Our target is RelE, the toxin of a bacterial toxin-antitoxin module. Its site is a largely hydrophobic stretch of helix with a charged residue near each end, flanked by a loop and the N-terminus. The binder is a nanobody, numbered sequentially along its chain. Every complex here is a computer model, and every binding outcome is a prediction drawn from those models.

The target sequence: MKPTRRHKQFKKHFKIRIVPNKKLILQFQECLILFKAGHRGYLLNDHALTGKLAGKRAFSVAGNIRVVYEETEDVITFLDIGSHNQVYR

The starting nanobody: QVQLVESGGGLVQAGGSLRLSCAASGITDDIAFLGWYRQAPGKERELVAGITLIRGRAYYADSVKGRFTISRDNAKNTVYLQMNSLKPEDTAVYYCAALGRTVKLEFYWGQGTQVTVSS

Structure prediction before any mutation:
Amino acid sequence: MKPTRRHKQFKKHFKIRIVPNKKLILQFQECLILFKAGHRGYLLNDHALTGKLAGKRAFSVAGNIRVVYEETEDVITFLDIGSHNQVYR
Amino acid sequence: QVQLVESGGGLVQAGGSLRLSCAASGITDDIAFLGWYRQAPGKERELVAGITLIRGRAYYADSVKGRFTISRDNAKNTVYLQMNSLKPEDTAVYYCAALGRTVKLEFYWGQGTQVTVSS
Repeated sequence: MKPTRRHKQFKKHFKIRIVPNKKLILQFQECLILFKAGHRGYLLNDHALTGKLAGKRAFSVAGNIRVVYEETEDVITFLDIGSHNQVYR
Repeated sequence: QVQLVESGGGLVQAGGSLRLSCAASGITDDIAFLGWYRQAPGKERELVAGITLIRGRAYYADSVKGRFTISRDNAKNTVYLQMNSLKPEDTAVYYCAALGRTVKLEFYWGQGTQVTVSS
């Protein structure tokens, strides 16, 4: 299992955008569990990003909420979390 | 100490069925995920099926969808894998795995049980 870490921006936006909403906390926790278990497909809609974010990936937490992350050979780094418009600008 | 106890492996003819069981005990953290991984000779260990214990979402590898069913006993941190319509390609060591709920999200692994499907 490849280790994960959280970028400063992810931590900041998680606190502002997710923590105030218990439902989003639970949804994120379940998606993180599936992600860590090796699920990268249909339940998470995990996909490569293009353009400005080329080289990065995203998965869905709930409705319009995405996690943006980067995967190297050694580590996965969670870069941002928020609505489509917040994380893709 | 964390213990995962698998049972139900064995030898079966193609087209047959087996049911695997895995019970988790000795865990100091809440369990967030229970699942089955398999490793065939010369291949990497792969997730076969799993279930979250928060909201009960199940995942299946494409190669087993429609043939395998994962279920759990809510009271006992026990997961079952019903394997139907078995194929020789399903031959592998099957490992039970648990993922703890703590921020570390550490995996705990069973010893493995051999499933052999003869043609």

On the target, the helix contributes E30, L32, I33, L34, K36 and A37, the loop contributes G38, H39, Y42 and L43, and the N-terminus contributes M1. Mutations are always in the binder, and each design is compared with the parent sequence, meaning the best so far.

## Design 1: F33L

We begin in CDR1, where the binder's F33 rests on the target's I33 and A37. With F33L, predicted affinity is lower, and we keep the starting sequence. The model finds no reliable pose. Leucine is still hydrophobic, but it probably covers this stretch of helix less well than a broad ring does.

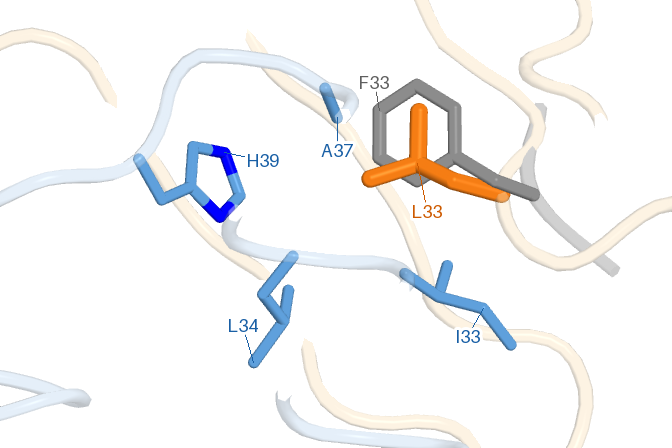
F33L, laid onto the parent's pose, with the old side chain in gray, the new one in orange and target I33, L34, A37 and H39 in blue. Only one of the repeated predictions is pictured each time, with dashes for its possible hydrogen bonds; the text counts only contacts that most of the models share.

## Design 2: T52V and Y59M

In CDR2, T52 hydrogen-bonds to target E30 and touches L34, while Y59 lies against target H39, Y42 and L43. Together, T52V and Y59M are predicted to be helpful, giving us a new parent sequence.

V52 now meets target I33 and L34, M59 meets L34 and H39, and the binder's R57 reaches L43. Better nonpolar cover around L34 may outweigh the lost hydrogen bond, though we cannot divide the credit.

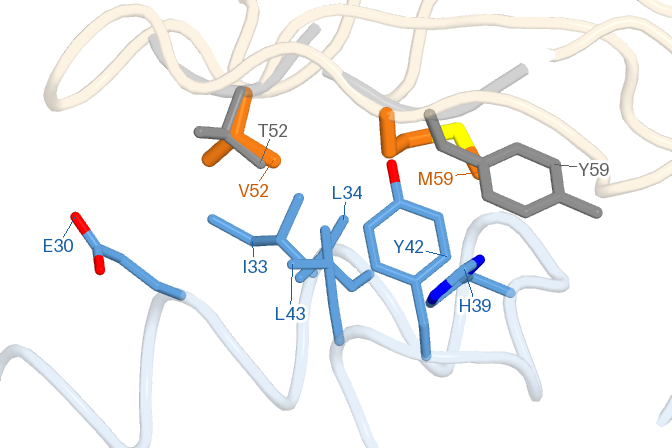
T52V and Y59M with target E30, I33, L34, H39, Y42 and L43.

## Design 3: R55P and A58L

Staying in CDR2, R55 forms a salt bridge with target E30, and A58 only grazes Y42 and L43. Predicted affinity is about the same with R55P and A58L, so the parent sequence stands.

Proline rests against E30, L58 remains peripheral, and the binder's I54 leaves target I33. This particular salt bridge appears dispensable.

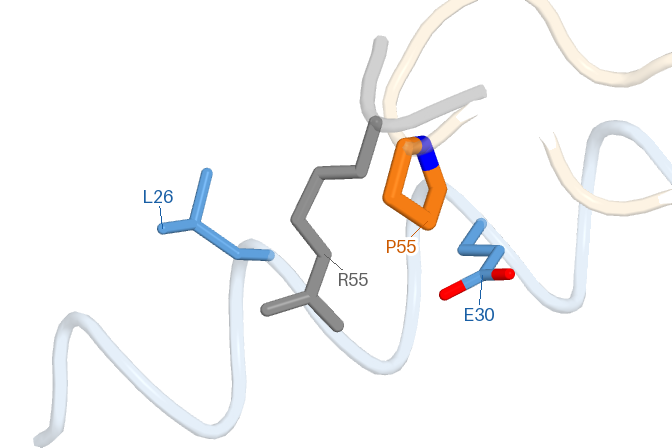
R55P with target L26 and E30.

## Design 4: R55Y and L99T

R55Y replaces that same partner of E30, and L99T replaces a CDR3 leucine that touches target K36. The pair is predicted to be very harmful and is dropped. No dependable pose emerges. Tyrosine may be too bulky, or threonine too short and polar to cover the lysine's hydrocarbon stem.

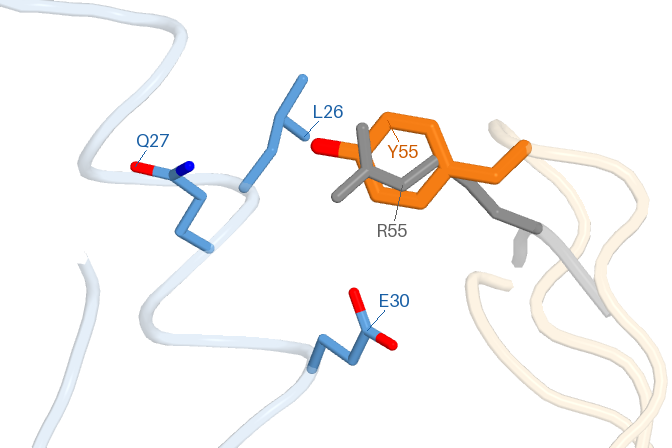
R55Y with target L26, Q27 and E30.

## Design 5: M59Q and L105F

M59 sits on target L34 and H39, and L105, in CDR3, sits on L32 and K36. With M59Q and L105F, predicted affinity is much lower, and we keep neither. The binder's placement becomes uncertain. A polar amide beside L34 is a plausible cost, but the phenylalanine could also contribute.

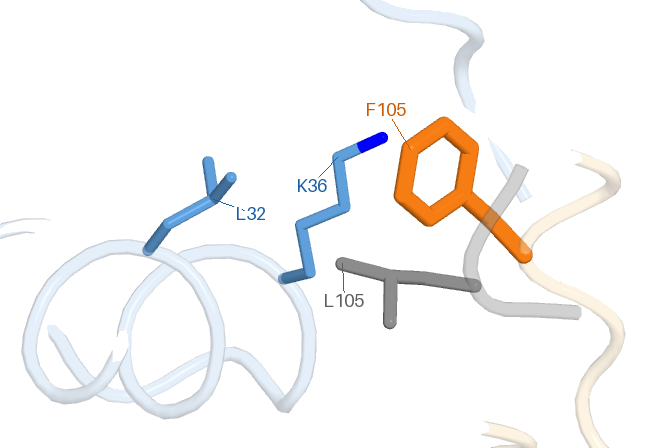
L105F, laid onto the parent's pose, with target L32 and K36.

## Design 6: F33L

F33L comes up again, now alongside V52 and M59, with the binder's F33 still covering target I33 and A37. Here it is predicted to be very harmful, and the parent sequence stays. Again there is no reliable pose. Two losses in two backgrounds suggest that the ring itself matters.

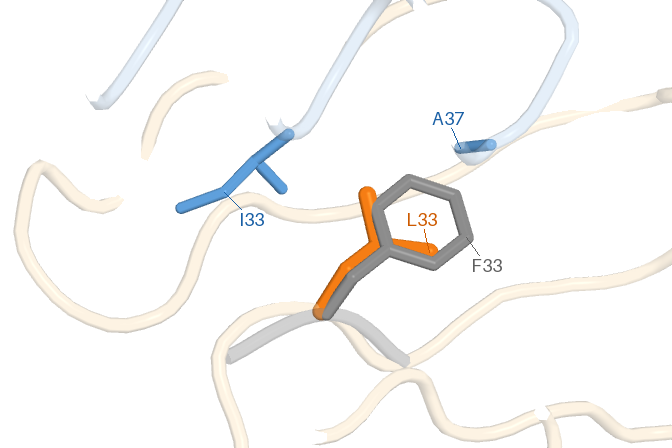
F33L, laid onto the parent's pose, with target I33 and A37.

## Design 7: A32I

Next door in CDR1, A32 touches target I33. A32I makes predicted affinity much lower and is discarded. The model cannot settle on a pose. Isoleucine branches close to the backbone, which may crowd this spot even though its partner is hydrophobic.

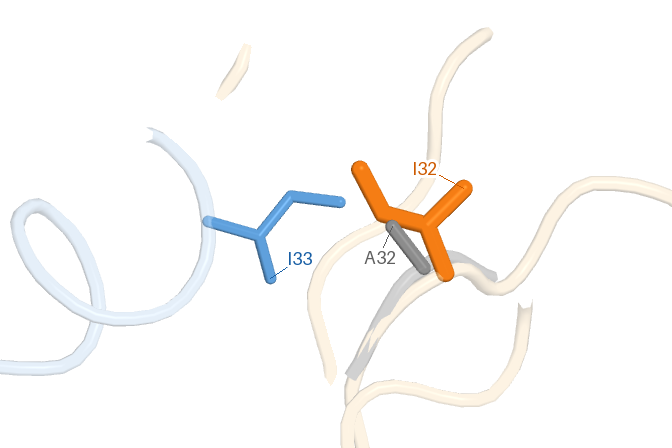
A32I, laid onto the parent's pose, with target I33.

## Design 8: A32K and R55S

A32K changes that same neighbor of target I33, while R55S removes the arginine paired with E30. Predicted affinity is higher, and both mutations enter the parent sequence.

K32 still touches I33, and S55 hydrogen-bonds to E30. The binder's L99 gains target A37, while I54 loses I33. Lysine's flexible, unbranched stem may fit where isoleucine did not, and serine offers E30 a compact partner. Either could account for the gain.

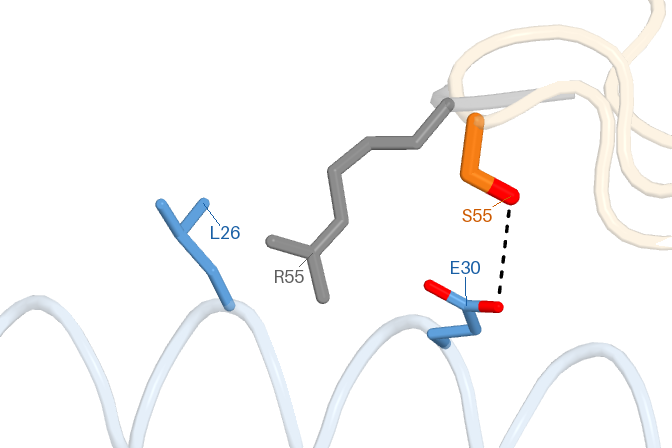
R55S with target L26 and E30.

## Design 9: L105I and F107W

In CDR3, L105 now touches target K36, and F107 touches M1 and A37. The combination of L105I and F107W is predicted to be very harmful, so we leave it behind. With no trustworthy pose, we can only suspect awkward branching at 105 or excess bulk at 107.

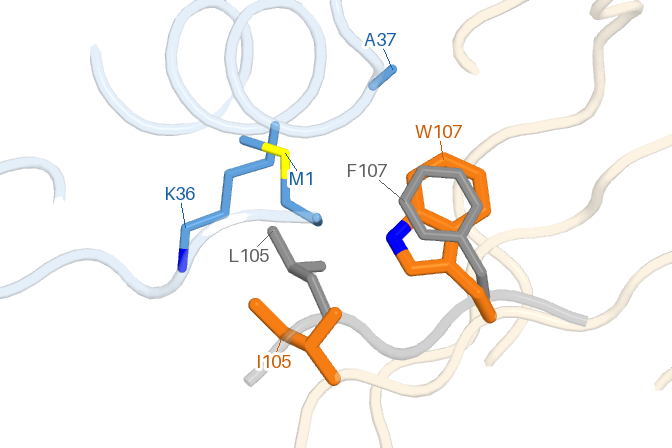
L105I and F107W, laid onto the parent's pose, with target M1, K36 and A37.

## Design 10: S55K and R57K

S55 hydrogen-bonds to target E30, while CDR2's R57 forms a salt bridge with E30 and leans on L43. Predicted affinity is lower with S55K and R57K, and the parent sequence is unchanged.

K55 takes over the salt bridge, K57 keeps only L43, and the binder's F107 loses target A37. Where the positive charge sits may matter more than simply having one near E30.

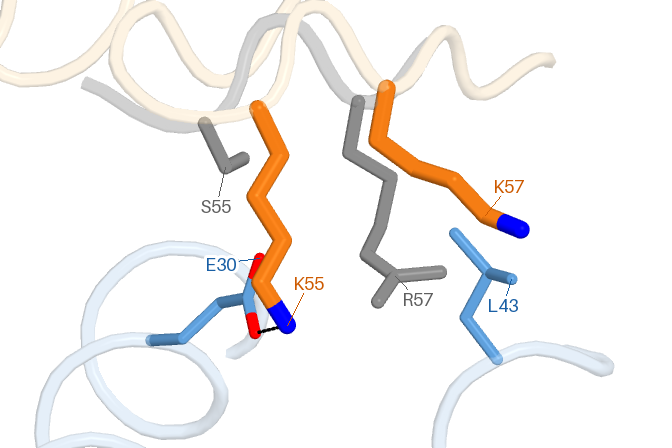
S55K and R57K with target E30 and L43.

## Design 11: L105W

We return to L105, whose partner is target K36. L105W alone gives much higher predicted affinity and becomes the parent sequence.

Tryptophan spans target M1, L32, I33 and K36, and the framework's L47 picks up A37. The large indole seems to fill a nonpolar patch that leucine only partly reached. Phenylalanine and isoleucine fared badly here, but both are smaller and both came with another mutation.

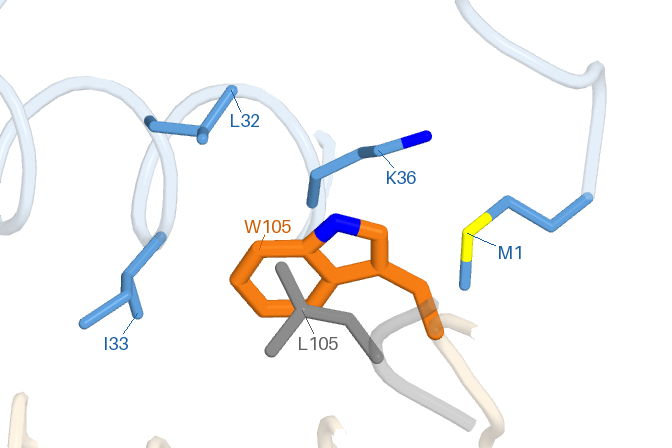
L105W with target M1, L32, I33 and K36.

## Design 12: W105Q and E106D

W105Q replaces the ring covering that patch, and E106D shortens a neighbor that just brushes target M1. This design is predicted to be very harmful and goes no further.

Q105 only skims M1 and K36, and D106 makes no lasting contact. Uncovering target L32 and I33 is the likely cost, although the pair leaves room for an effect of aspartate.

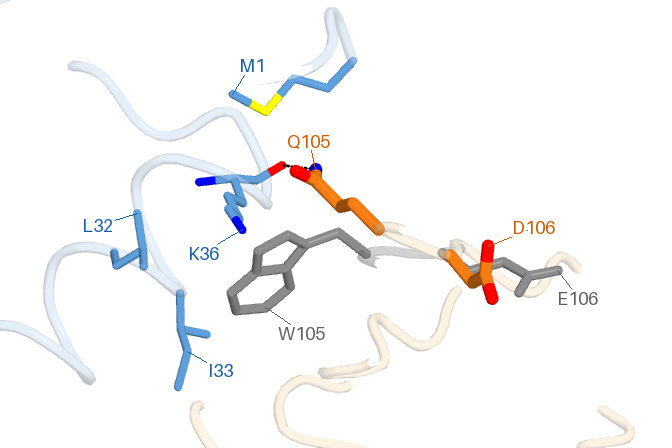
W105Q and E106D with target M1, L32, I33 and K36.

## Design 13: R57W and L99M

R57 holds target E30 and L43, and L99 lies on K36 and A37. With R57W and L99M, predicted affinity is lower, so neither is kept.

M99 extends to target M1 and I33, and the binder's I54 reaches L26. But W57 touches E30 without a salt bridge and leaves L43, while S55 loses its hydrogen bond. The added packing apparently fails to repay E30 for losing its polar partners.

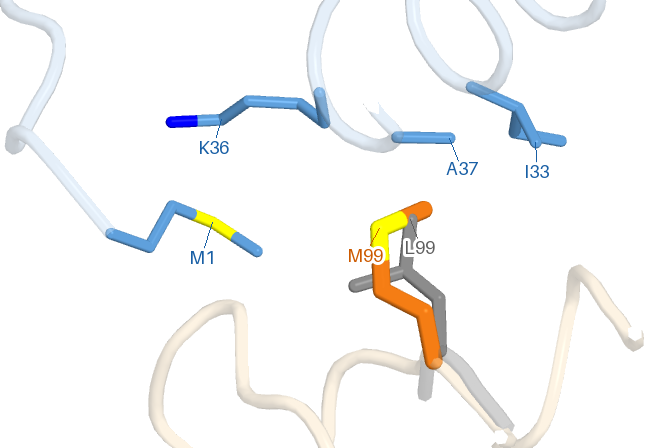
L99M with target M1, I33, K36 and A37.

## Design 14: M59V and F107M

M59 contacts target L34, H39 and L43, and F107 contacts M1 and A37. Together, M59V and F107M are predicted to be harmless, with no clear gain, and the parent sequence remains.

V59 keeps methionine's partners and adds Y42. M107 makes only glancing contacts, while the binder's L99 reaches target M1. Both positions may tolerate another hydrophobic side chain, or a gain may be hiding a loss.

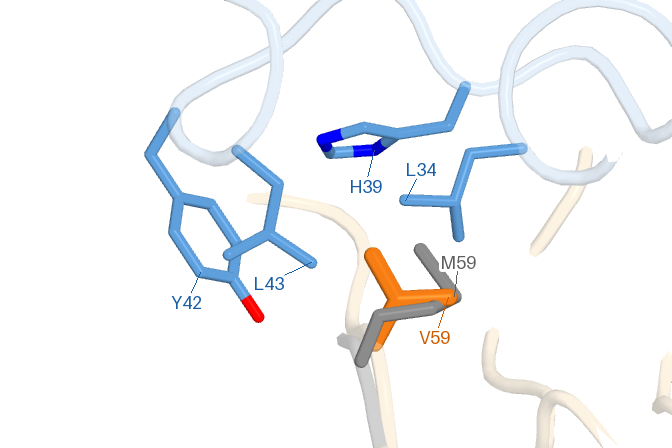
M59V with target L34, H39, Y42 and L43.

## Design 15: E106R and F107V

E106R reverses a charge at the fringe of target M1, and F107V shrinks the residue on M1 and A37. Predicted affinity comes out lower, and we drop the pair.

R106 stays peripheral, V107 keeps only M1, and the binder's V52 loses target E30. Valine may be too short here, or the new positive charge may be unwelcome near target K36.

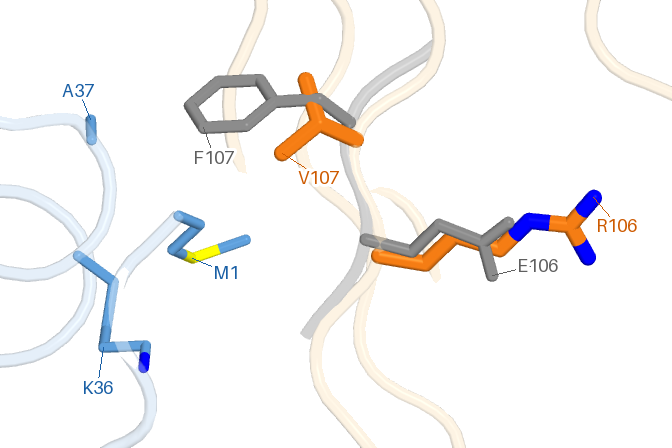
E106R and F107V with target M1, K36 and A37.

## Design 16: R57I and F107W

R57I removes the arginine bridging to target E30 and touching L43, while F107W enlarges the ring on M1 and A37. The pair is predicted to be very harmful and is rejected.

I57 hardly reaches either partner. W107 keeps its contacts and the binder's Y37 gains target M1, but W105 loses M1 and L99 loses A37. The missing salt bridge and a crowded CDR3 are both plausible causes.

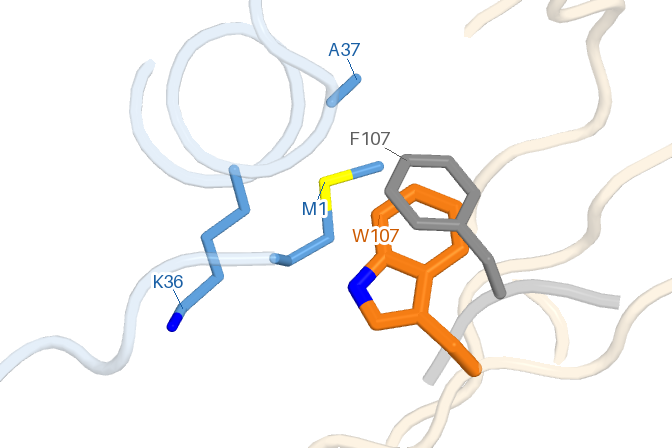
F107W with target M1, K36 and A37.

## Design 17: W105Q

W105Q now comes alone, replacing the tryptophan on target M1, L32, I33 and K36. Predicted affinity is much lower, so tryptophan stays.

Glutamine retains only K36. This mutation is therefore enough for a large loss without E106D, most likely because it leaves the nonpolar patch bare.

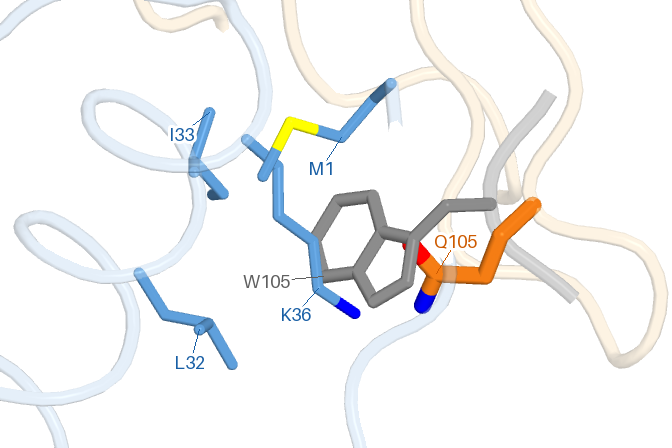
W105Q with target M1, L32, I33 and K36.

## What this target wants

The best sequence is design 11, carrying A32K, T52V, R55S, Y59M and L105W. Its modeled interface is confident, and its predicted affinity is much higher than at the start.

The final nanobody: QVQLVESGGGLVQAGGSLRLSCAASGITDDIKFLGWYRQAPGKERELVAGIVLISGRAMYADSVKGRFTISRDNAKNTVYLQMNSLKPEDTAVYYCAALGRTVKWEFYWGQGTQVTVSS

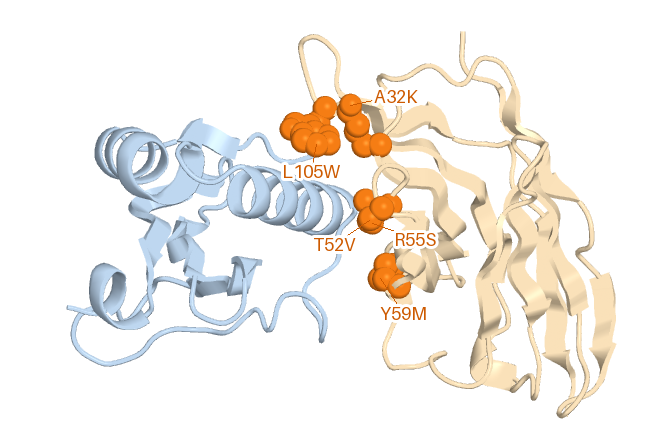
The final complex, with the target in pale blue, the binder in pale orange and the side chains that differ from the start as orange spheres.

Above all, the predictions favor two aromatic anchors on the binder: F33 over target I33 and A37, and W105 across M1, L32, I33 and K36. Single mutations support both.

The evidence elsewhere comes mostly from pairs. Around target L34, the models favor valine at binder position 52 and methionine or valine at 59. For target E30, they favor R57 with a small serine at 55; every design replacing R57 has lower predicted affinity. In CDR3, they favor keeping L99, with phenylalanine or perhaps methionine at 107, and in CDR1 they accept lysine at 32. The framework, never varied, also contributes: Y37 hydrogen-bonds to the backbone of target A37, L47 covers A37 through H39, and Y60 and K65 meet Y42.

The predictions argue against leucine at binder position 33, isoleucine at 32 and glutamine at 105. More tentatively, they discourage tryptophan or valine at 107, tyrosine at 55 and polar replacements at 59 or 99. They favor covering the hydrophobic helix with side chains of the right shape while leaving E30 a well-placed charged partner.